User: The bacterial ribonuclease VapC presents a site where greasy helical side chains lie among charged groups and loops. How can an antibody cover the former while giving the latter partners to replace water?

Target: MNGHLLDTNILSELRKAARCNPGVRTWIESADPDGLFVSVLVLGEIRQGIERIKQRDARQATTLERWLQRLSTQFEDRILGVDKRVADQWGRMGLRQPVPTLNALIAATAMVHDLIVVSRDESGYRNTGARLLNPFSML

Starting antibody Fv: VH: QVQLVQSGAEVKKPGSSVKVSCKASGYSSSSVNIHWVRQAPGQGLEWIGVIFSLFDIIAYNQKFKGRATITADKSTSTAYMELSSLRSEDTAVYYCARPPSSKSGTILGFEVWGQGTLVTVSS VL: QIQLTQSPSSLSASVGDRVTITCSASSSVSYLYWYQQKPGKAPKAWIYKASNLQSGVPSRFSGSGSGTDYTLTISSLQPEDFATYYCQQGYSIPYTFGGGTKVEIK

Predicted structure:
């Protein structure tokens, strides 16, 4: 079964509603919601973003906080952690070039669960061995 | 197997409101992903808007913004479209529609359509 | 919003004729969809992404085009093909349809 692991840039794009990239919008319109997953690492990235802006823009930080809460509720058991299997997969990948650790762990999560990574960041996943779908360029 | 079933025909006076329902069945998910399209008698098709309840996305054709309200009830897998301040020009068949779910990520057209709801606006 | 202009608005043709319908967009779209509609029925998805036939669509139908100019062709018209055909763009919100092309028996 071809499930999908959504990267942070996909989730951020979906927040744009009518201004969402056409490729991302048309892809999500056809997606099976039960086949969509997120990594705990993506939730962590969103949290980092919230903390960076909290002092400069409390209103936007509150908006992002509500968004993070909704993602946690909407995805529930489709939020995937970094367990022993994922850590072992990450170690086995033996990446020769620097791949950001978060991308490598997200890729390892996708490989353990037989998922396709969905992301705009093609170069960040190119050498990981994970399957990638970039809906930003599909149209 | 996958079906969209709409509420029945309605006759309304100008200035009133109508609320059309669209119940989805045969899907494994309770998420509501529904587009609304209308067709006046003898005329073409006009997109009204869409709801994707999984991501809290609602988008409208600007022509209807302020008059159209699209909502969903996840517990019944039902979408609703309400059109207010009705005019005779709003007489049309109102359809709900969606693409099929695709696990491969293939982008498809609106393959699944409700049967249509005739709304007649007359004095 | 992106306007789609279909041409012709109607045509009369005989069984066996080759029919070509055009759809012109006011600005570039990536892909275009085609629907067949018969009186009293909801539209049926017919062609997706400009040139791909939906399941069950006969091979006498074809679609082509890119950017702003798209066509639907029926190589040899059959009795069941008399219908109205609509193009639709799913690139920019609001999604828009062409005005339709009614194909009638001569």
């Amino acid at each position: 079964m071809n499930g999908h692991l959504l990267d942070t840039n996909i989730l951020s794009e979906l927040r744009k509603a009518a201004r969402c990239n056409p490729g991302v919008r048309t892809w999500i319109e056809s997606a099976d919601p039960d086949g969509l997953f997120v990594s705990v690492l993506v939730l962590g990235e969103i949290r980092q973003g919230i903390e960076r802006i909290k002092q400069r823009d409390a209103r936007q930080a509150t908006t992002l906080e509500r968004w993070l809460q909704r993602l946690s509720t909407q995805f529930e058991d489709r939020i995937l952690g970094v367990d022993k299997r994922v850590a072992d997969q990450w170690g086995r990948m033996g990446l020769r070039q620097p791949v950001p650790t978060l991308n490598a762990l997200i890729a390892a999560t996708a490989m353990v669960h037989d998922l396709i990574v969905v992301s705009r960041d093609e170069s960040g996943y190119r050498n990981t061995g994970a399957r990638l779908l970039n809906p930003f360029s599909m149209l | 197997q996958v079906q969209l079933v709409q509420s029945g025909a309605e006759v309304k006076k100008p200035g009133s409101s109508v609320k059309v329902s669209c119940k989805a069945s045969g899907y494994s998910s309770s998420s509501v992903n529904i587009h609304w399209v209308r067709q006046a008698p003898g005329q073409g098709l006009e997109w009204i808007g869409v709801i994707f309840s999984l991501f809290d996305i609602i988008a409208y054709n600007q022509k209807f913004k302020g008059r159209a309200t699209i909502t969903a009830d996840k517990s019944t897998s039902t979408a609703y479209m309400e059109l207010s301040s009705l005019r005779s020009e709003d007489t049309a068949v109102y359809y709900c529609a969606r693409p099929p779910s695709s696990k491969s990520g293939t982008i498809l057209g609106f393959e699944v359509w409700g049967q249509g709801t005739l709304v007649t606006v007359s004095s | 919003q992106i306007q789609l202009t279909q041409s012709p608005s109607s045509l009369s043709a005989s069984v066996g004729d080759r029919v070509t319908i055009t759809c012109s967009a006011s600005s570039s779209v990536s892909y275009l969809y085609w629907y067949q509609q018969k009186p009293g029925k909801a539209p049926k998805a017919w062609i997706y992404k400009a040139s791909n036939l939906q399941s069950g669509v006969p091979s006498r139908f074809s679609g082509s085009g890119s950017g702003t100019d798209y066509t639907l062709t029926i190589s040899s018209l059959q009795p069941e093909d008399f219908a109205t055909y609509y193009c639709q763009q799913g690139y920019s919100i609001p999604y828009t349809f062409g005005g339709g092309t009614k194909v009638e028996i001569k």

Reply: We can compare each trial with the baseline, the best design so far. All structures and outcomes here are computed, not measured. Antibody residues are marked heavy or light, and numbering is sequential along each chain.

User: With methionine in place of heavy Ile107, glutamate in place of light Gly90 and tryptophan in place of light Tyr91, is binding tightened or loosened?

Reply: Seemingly neither, by prediction, so the baseline stays. Methionine keeps isoleucine's contacts with target Thr26 and Met138 and adds Trp27, while tryptophan rests on target Pro22 as tyrosine does. Glutamate makes a backbone hydrogen bond to target Arg25 but lies near Glu29, where repulsion may offset any benefit.

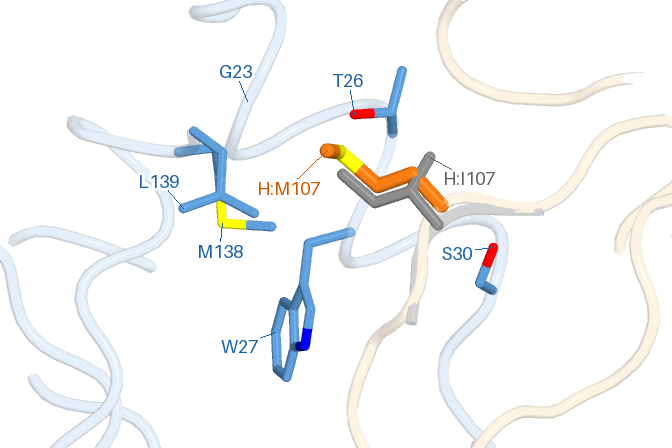
Methionine (orange) in place of heavy Ile107 (gray), with target residues including Thr26, Trp27 and Met138 in blue. Throughout, dashed lines are the polar contacts of just the one model drawn; the description keeps to bonds found in a majority of the models.

User: Would one anticipate better or poorer binding with tryptophan in place of heavy Phe55, tyrosine in place of heavy Lys103 and valine in place of light Tyr91?

Reply: Far weaker binding is predicted. In the baseline, heavy Phe55 nestles among target Leu6, Leu11, Leu14, Ile28, Leu36 and Phe75, and heavy Lys103 pairs with target Asp32. Tryptophan may overfill that hydrophobic pocket, but the variant cannot be placed reliably.

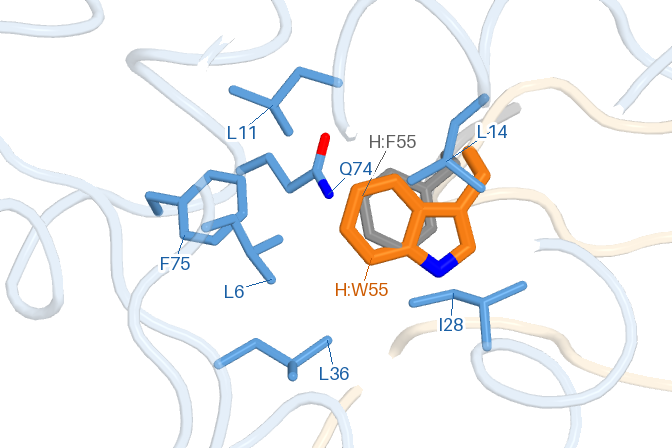
Tryptophan in place of heavy Phe55, with target Leu14, Ile28 and Phe75.

User: Say we put arginine in place of heavy Ser29, arginine in place of heavy His35 and lysine in place of heavy Ser101. Gain, loss or no real change?

Reply: A predicted loss. The original serines lie against target Pro33 and Asp32, and the histidine grazes Glu29. Long cations might crowd this surface despite its acidity, though the new arrangement is uncertain.

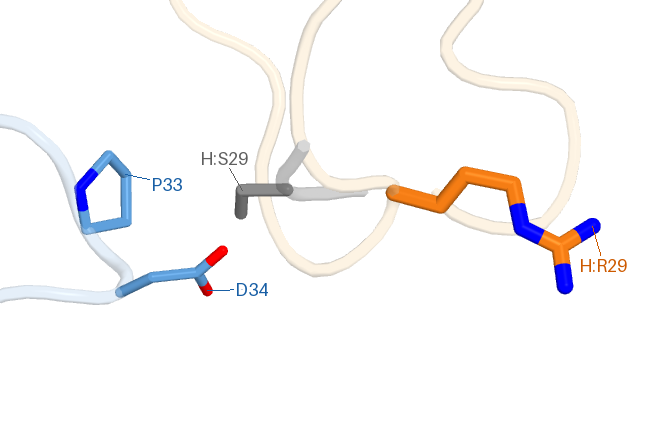
Arginine in place of heavy Ser29, overlaid on the baseline pose, with target Pro33 and Asp34.

User: What happens to binding with threonine in place of heavy Phe55, threonine in place of heavy Ser102 and isoleucine in place of heavy Gly105?

Reply: It is predicted to fall sharply. Beforehand, the serine bonds backbone to backbone with target Ser30, and the glycine skims Trp27 and Met138. No dependable structure emerges afterward, but threonine is plausibly too small and polar for phenylalanine's pocket.

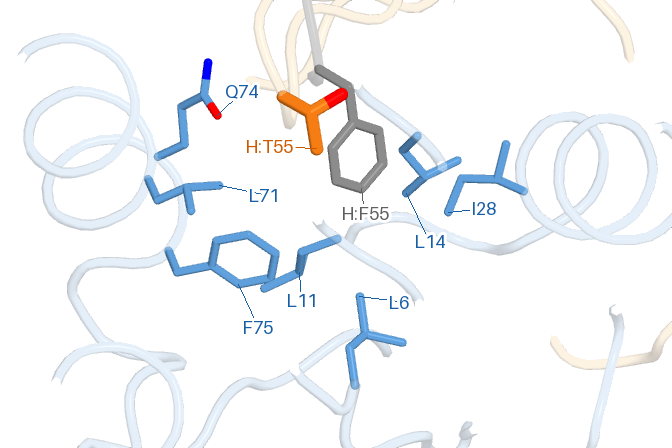
Threonine in place of heavy Phe55, with target Leu11, Leu14 and Phe75.

User: Could leucine in place of heavy Phe55 and arginine in place of light Tyr31 give a tighter hold?

Reply: No, a much looser hold is predicted, with the new contacts unresolved. Leucine is greasy but lacks the flat ring, so the pocket may need shape as well as hydrophobicity. Arginine could also be responsible, bringing charge where tyrosine meets target Leu139.

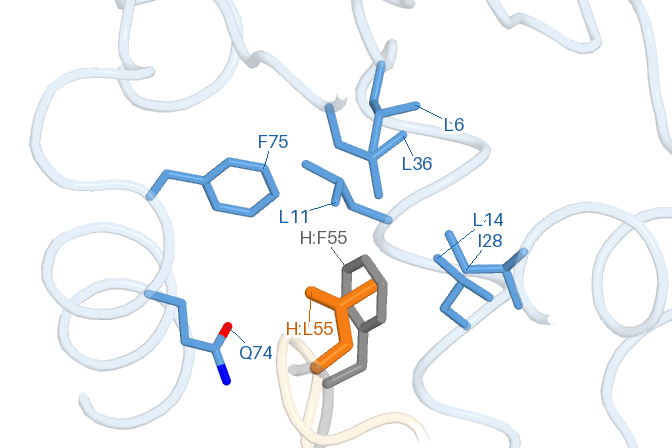
Leucine in place of heavy Phe55, with target Ile28, Leu36 and Phe75.

User: With asparagine in place of both heavy Phe52 and heavy Phe55, is binding tightened or loosened?

Reply: Greatly loosened, by the look of the prediction. One original ring covers target Glu29 and the other fills the pocket. Small amides would presumably bury less nonpolar surface, although their placement is unclear.

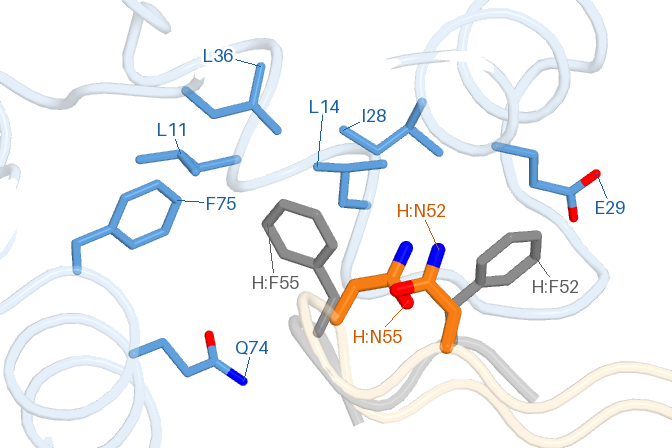
Asparagines in place of heavy Phe52 and Phe55, with target Ile28, Glu29 and Phe75.

User: Would one anticipate better or poorer binding with histidine in place of heavy Ser28, arginine in place of heavy Phe52 and leucine in place of heavy Pro100?

Reply: Weaker binding is expected. In the baseline, the serine hydrogen bonds to target Asp34 and the proline brushes Ser30. Arginine might seem a natural partner for target Glu29, but no trustworthy pose shows that pairing.

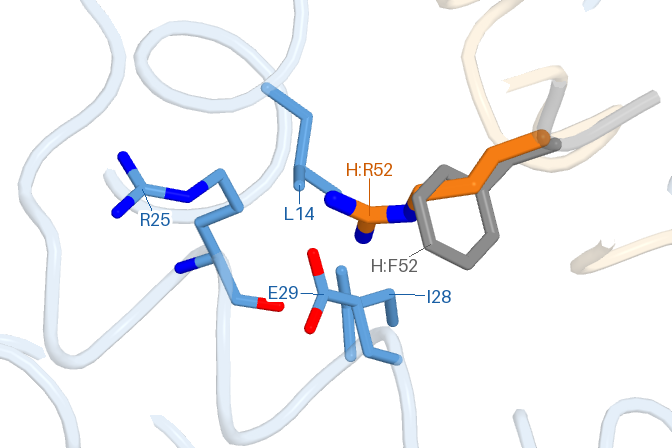
Arginine in place of heavy Phe52, overlaid on the baseline pose, with target Arg25 and Glu29.

User: Say we put arginine in place of heavy Ser101 and phenylalanine in place of light Tyr91. Gain, loss or no real change?

Reply: A computed loss, so the starting design remains the baseline. Arginine adds a salt bridge to serine's contact with target Asp32, but heavy Lys103 loses its own, suggesting a mere exchange of partners. Phenylalanine preserves the contacts with target Pro22 and Arg25. Neither clearly explains the decline.

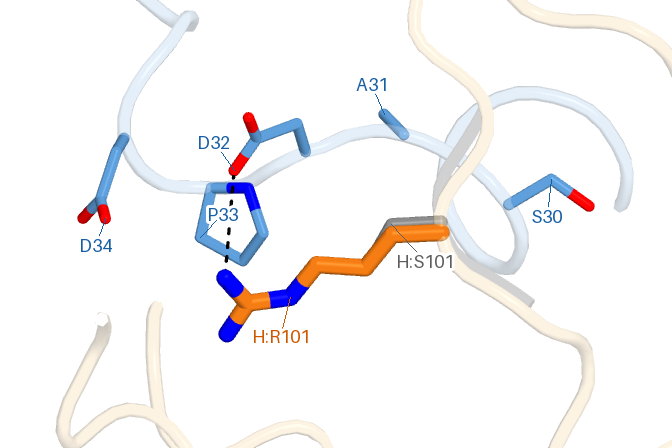
Arginine in place of heavy Ser101, with target Ser30, Asp32 and Asp34.

User: What happens to binding with tyrosine in place of heavy Asp56 and asparagine in place of light Tyr95?

Reply: It is expected to stay put, and neither mutation is kept. Aspartate's salt bridge to target Arg70 and hydrogen bond to Gln74 give way to tyrosine lying against Arg70. Asparagine loses the hydrogen bonds to target Arg25 and Glu29. These polar links may contribute little net benefit here, or the new packing may compensate.

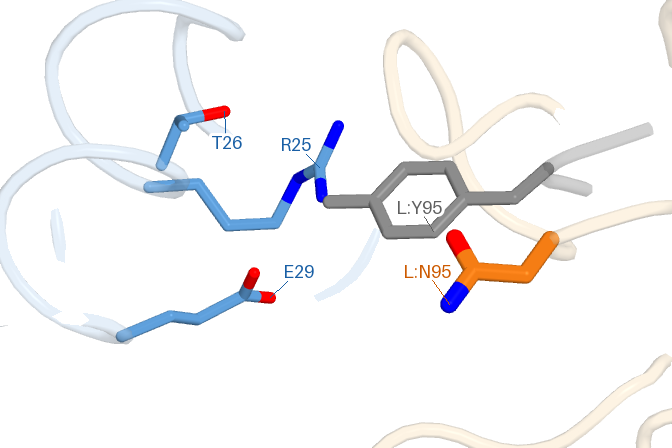
Asparagine in place of light Tyr95, with target Arg25, Thr26 and Glu29.

User: Could lysine in place of heavy Pro100 and phenylalanine in place of light Tyr31 give a tighter hold?

Reply: Yes, a much tighter hold is predicted, and both enter the baseline. Where tyrosine meets only target Leu139, phenylalanine also reaches Gly23 and Met138, perhaps settling better without the hydroxyl. Lysine, like proline, hardly contacts target Ser30, but may relax the loop. Either mutation could drive the gain.

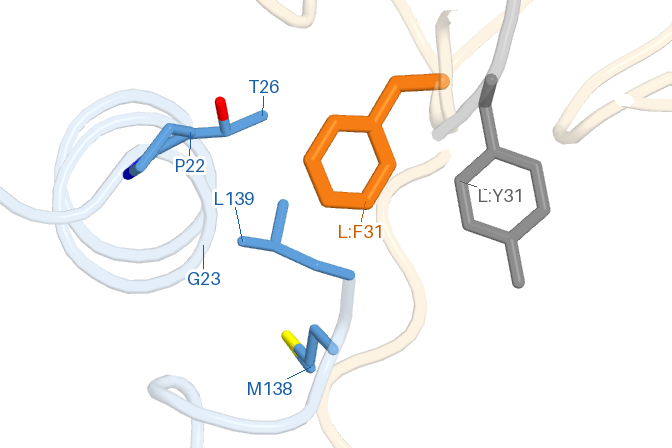
Phenylalanine in place of light Tyr31, with target Gly23, Met138 and Leu139.

User: With tryptophan in place of heavy Tyr27, tyrosine in place of heavy Phe55 and histidine in place of heavy Lys100, is binding tightened or loosened?

Reply: Greatly loosened, as modelled, and no reliable pose results. Burying a hydroxyl in phenylalanine's greasy pocket could be costly, though disturbing heavy Tyr27 against target Pro33, or replacing the lysine, may contribute.

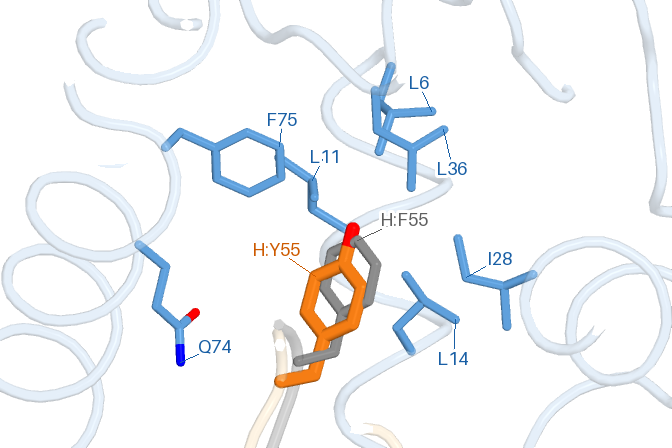
Tyrosine in place of heavy Phe55, with target Leu6, Leu36 and Phe75.

User: Would one anticipate better or poorer binding with glutamine in place of heavy Ser101, methionine in place of heavy Thr106 and tryptophan in place of light Ser30?

Reply: Far weaker binding is predicted. Glutamine touches target Asp32 but gives up serine's hydrogen bonds to target Ser30. Methionine, like threonine, stays marginal, and tryptophan only grazes target Leu139, where serine sits snugly. The added bulk seems to buy little contact.

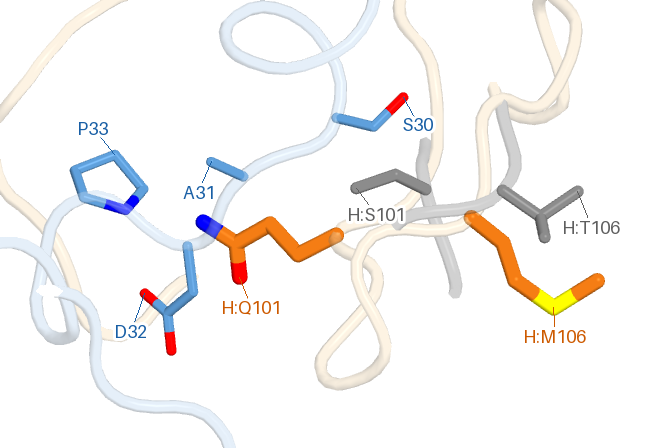
Glutamine in place of heavy Ser101 and methionine in place of heavy Thr106, with the baseline overlaid, near target Ser30 and Asp32.

User: Say we put phenylalanine in place of heavy Ser101 and aspartate in place of both heavy Ser104 and heavy Gly105. Gain, loss or no real change?

Reply: A predicted gain, and all three join the baseline. Phenylalanine trades the bonds to target Ser30 for packing along Ala31, Asp32 and Pro33. Heavy Asp105 hydrogen bonds to target His4 and Trp27 and leans on Leu133, plausibly anchoring a patch that glycine only skims. Heavy Asp104 finds no lasting target partner.

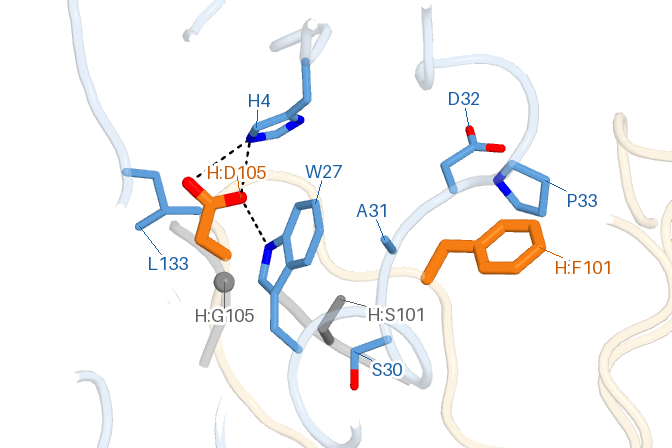
Phenylalanine in place of heavy Ser101 and aspartate in place of heavy Gly105, with the earlier binder overlaid, near target His4, Trp27 and Pro33.

User: What happens to binding with leucine in place of heavy Phe52, serine in place of heavy Phe101 and valine in place of heavy Lys103?

Reply: It is predicted to rise, and these mutations are carried forward. Leucine keeps the contact with target Glu29 but not Ile28, and serine surrenders the ring's packing. Valine forms a backbone hydrogen bond to target Asn2, which lysine scarcely reaches. Heavy Ser29 and Asn33 also gain hydrogen bonds to target Asp34 and Ile28 respectively, so the loops may be seated better.

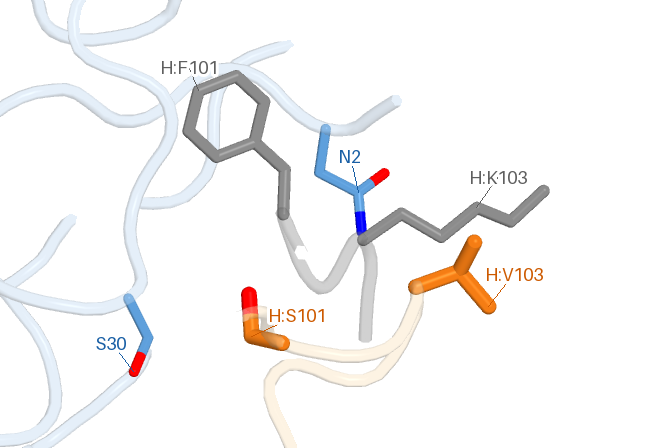
Serine in place of heavy Phe101 and valine in place of heavy Lys103, with the earlier binder overlaid, near target Asn2 and Ser30.

User: Could valine in place of heavy Leu52, serine in place of heavy Asp105 and leucine in place of light Tyr95 give a tighter hold?

Reply: No, a much looser hold is predicted. Valine still meets target Glu29, and serine, though uncharged, still bonds to target His4. Leucine loses tyrosine's hydrogen bond and packing with target Glu29, but the earlier asparagine variant tolerates that loss, so the contacts leave this drop largely unexplained.

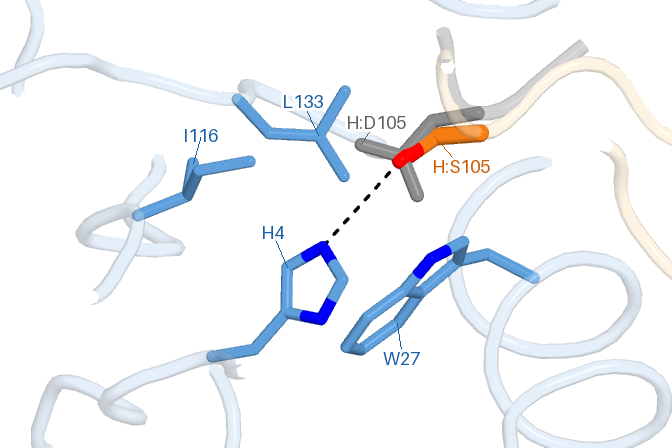
Serine in place of heavy Asp105, with target His4, Trp27 and Leu133.

User: Which design comes out best, and what does this target want?

Reply: The best carries heavy Leu52, Lys100, Val103, Asp104 and Asp105 with light Phe31, and is predicted to bind far better than the start.

Its sequence: VH: QVQLVQSGAEVKKPGSSVKVSCKASGYSSSSVNIHWVRQAPGQGLEWIGVILSLFDIIAYNQKFKGRATITADKSTSTAYMELSSLRSEDTAVYYCARPKSSVDDTILGFEVWGQGTLVTVSS VL: QIQLTQSPSSLSASVGDRVTITCSASSSVSFLYWYQQKPGKAPKAWIYKASNLQSGVPSRFSGSGSGTDYTLTISSLQPEDFATYYCQQGYSIPYTFGGGTKVEIK

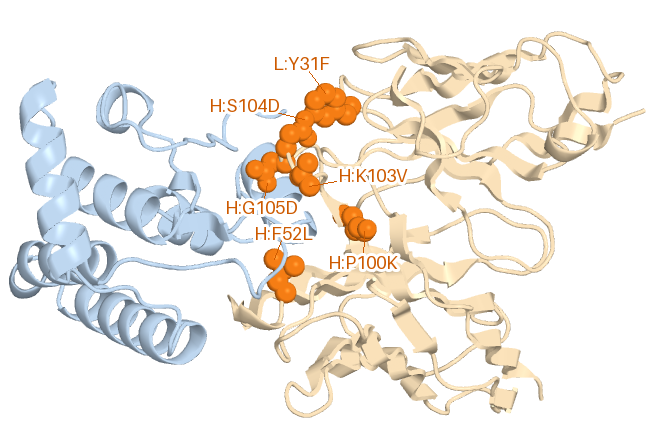
The final complex, with the target pale blue, the binder pale orange and side chains differing from the start as orange spheres.

The predictions favor phenylalanine at heavy position 55, in the pocket lined by target Leu14, Ile28, Leu36 and Phe75. Around it, they favor nonpolar packing from light Phe31 on target Leu139 and heavy Leu52 on target Glu29, with heavy Ile107 covering target Thr26 and Met138. The preferred polar links join heavy Asp105 to target His4, heavy Ser28 and Ser29 to target Asp34, and heavy Val103, through a backbone bond, to target Asn2.

Because the mutations come in groups, these individual roles are inferences. Still, the predictions argue against adding long cations merely because target acids are nearby, and above all against a larger, smaller or more polar side chain at heavy position 55.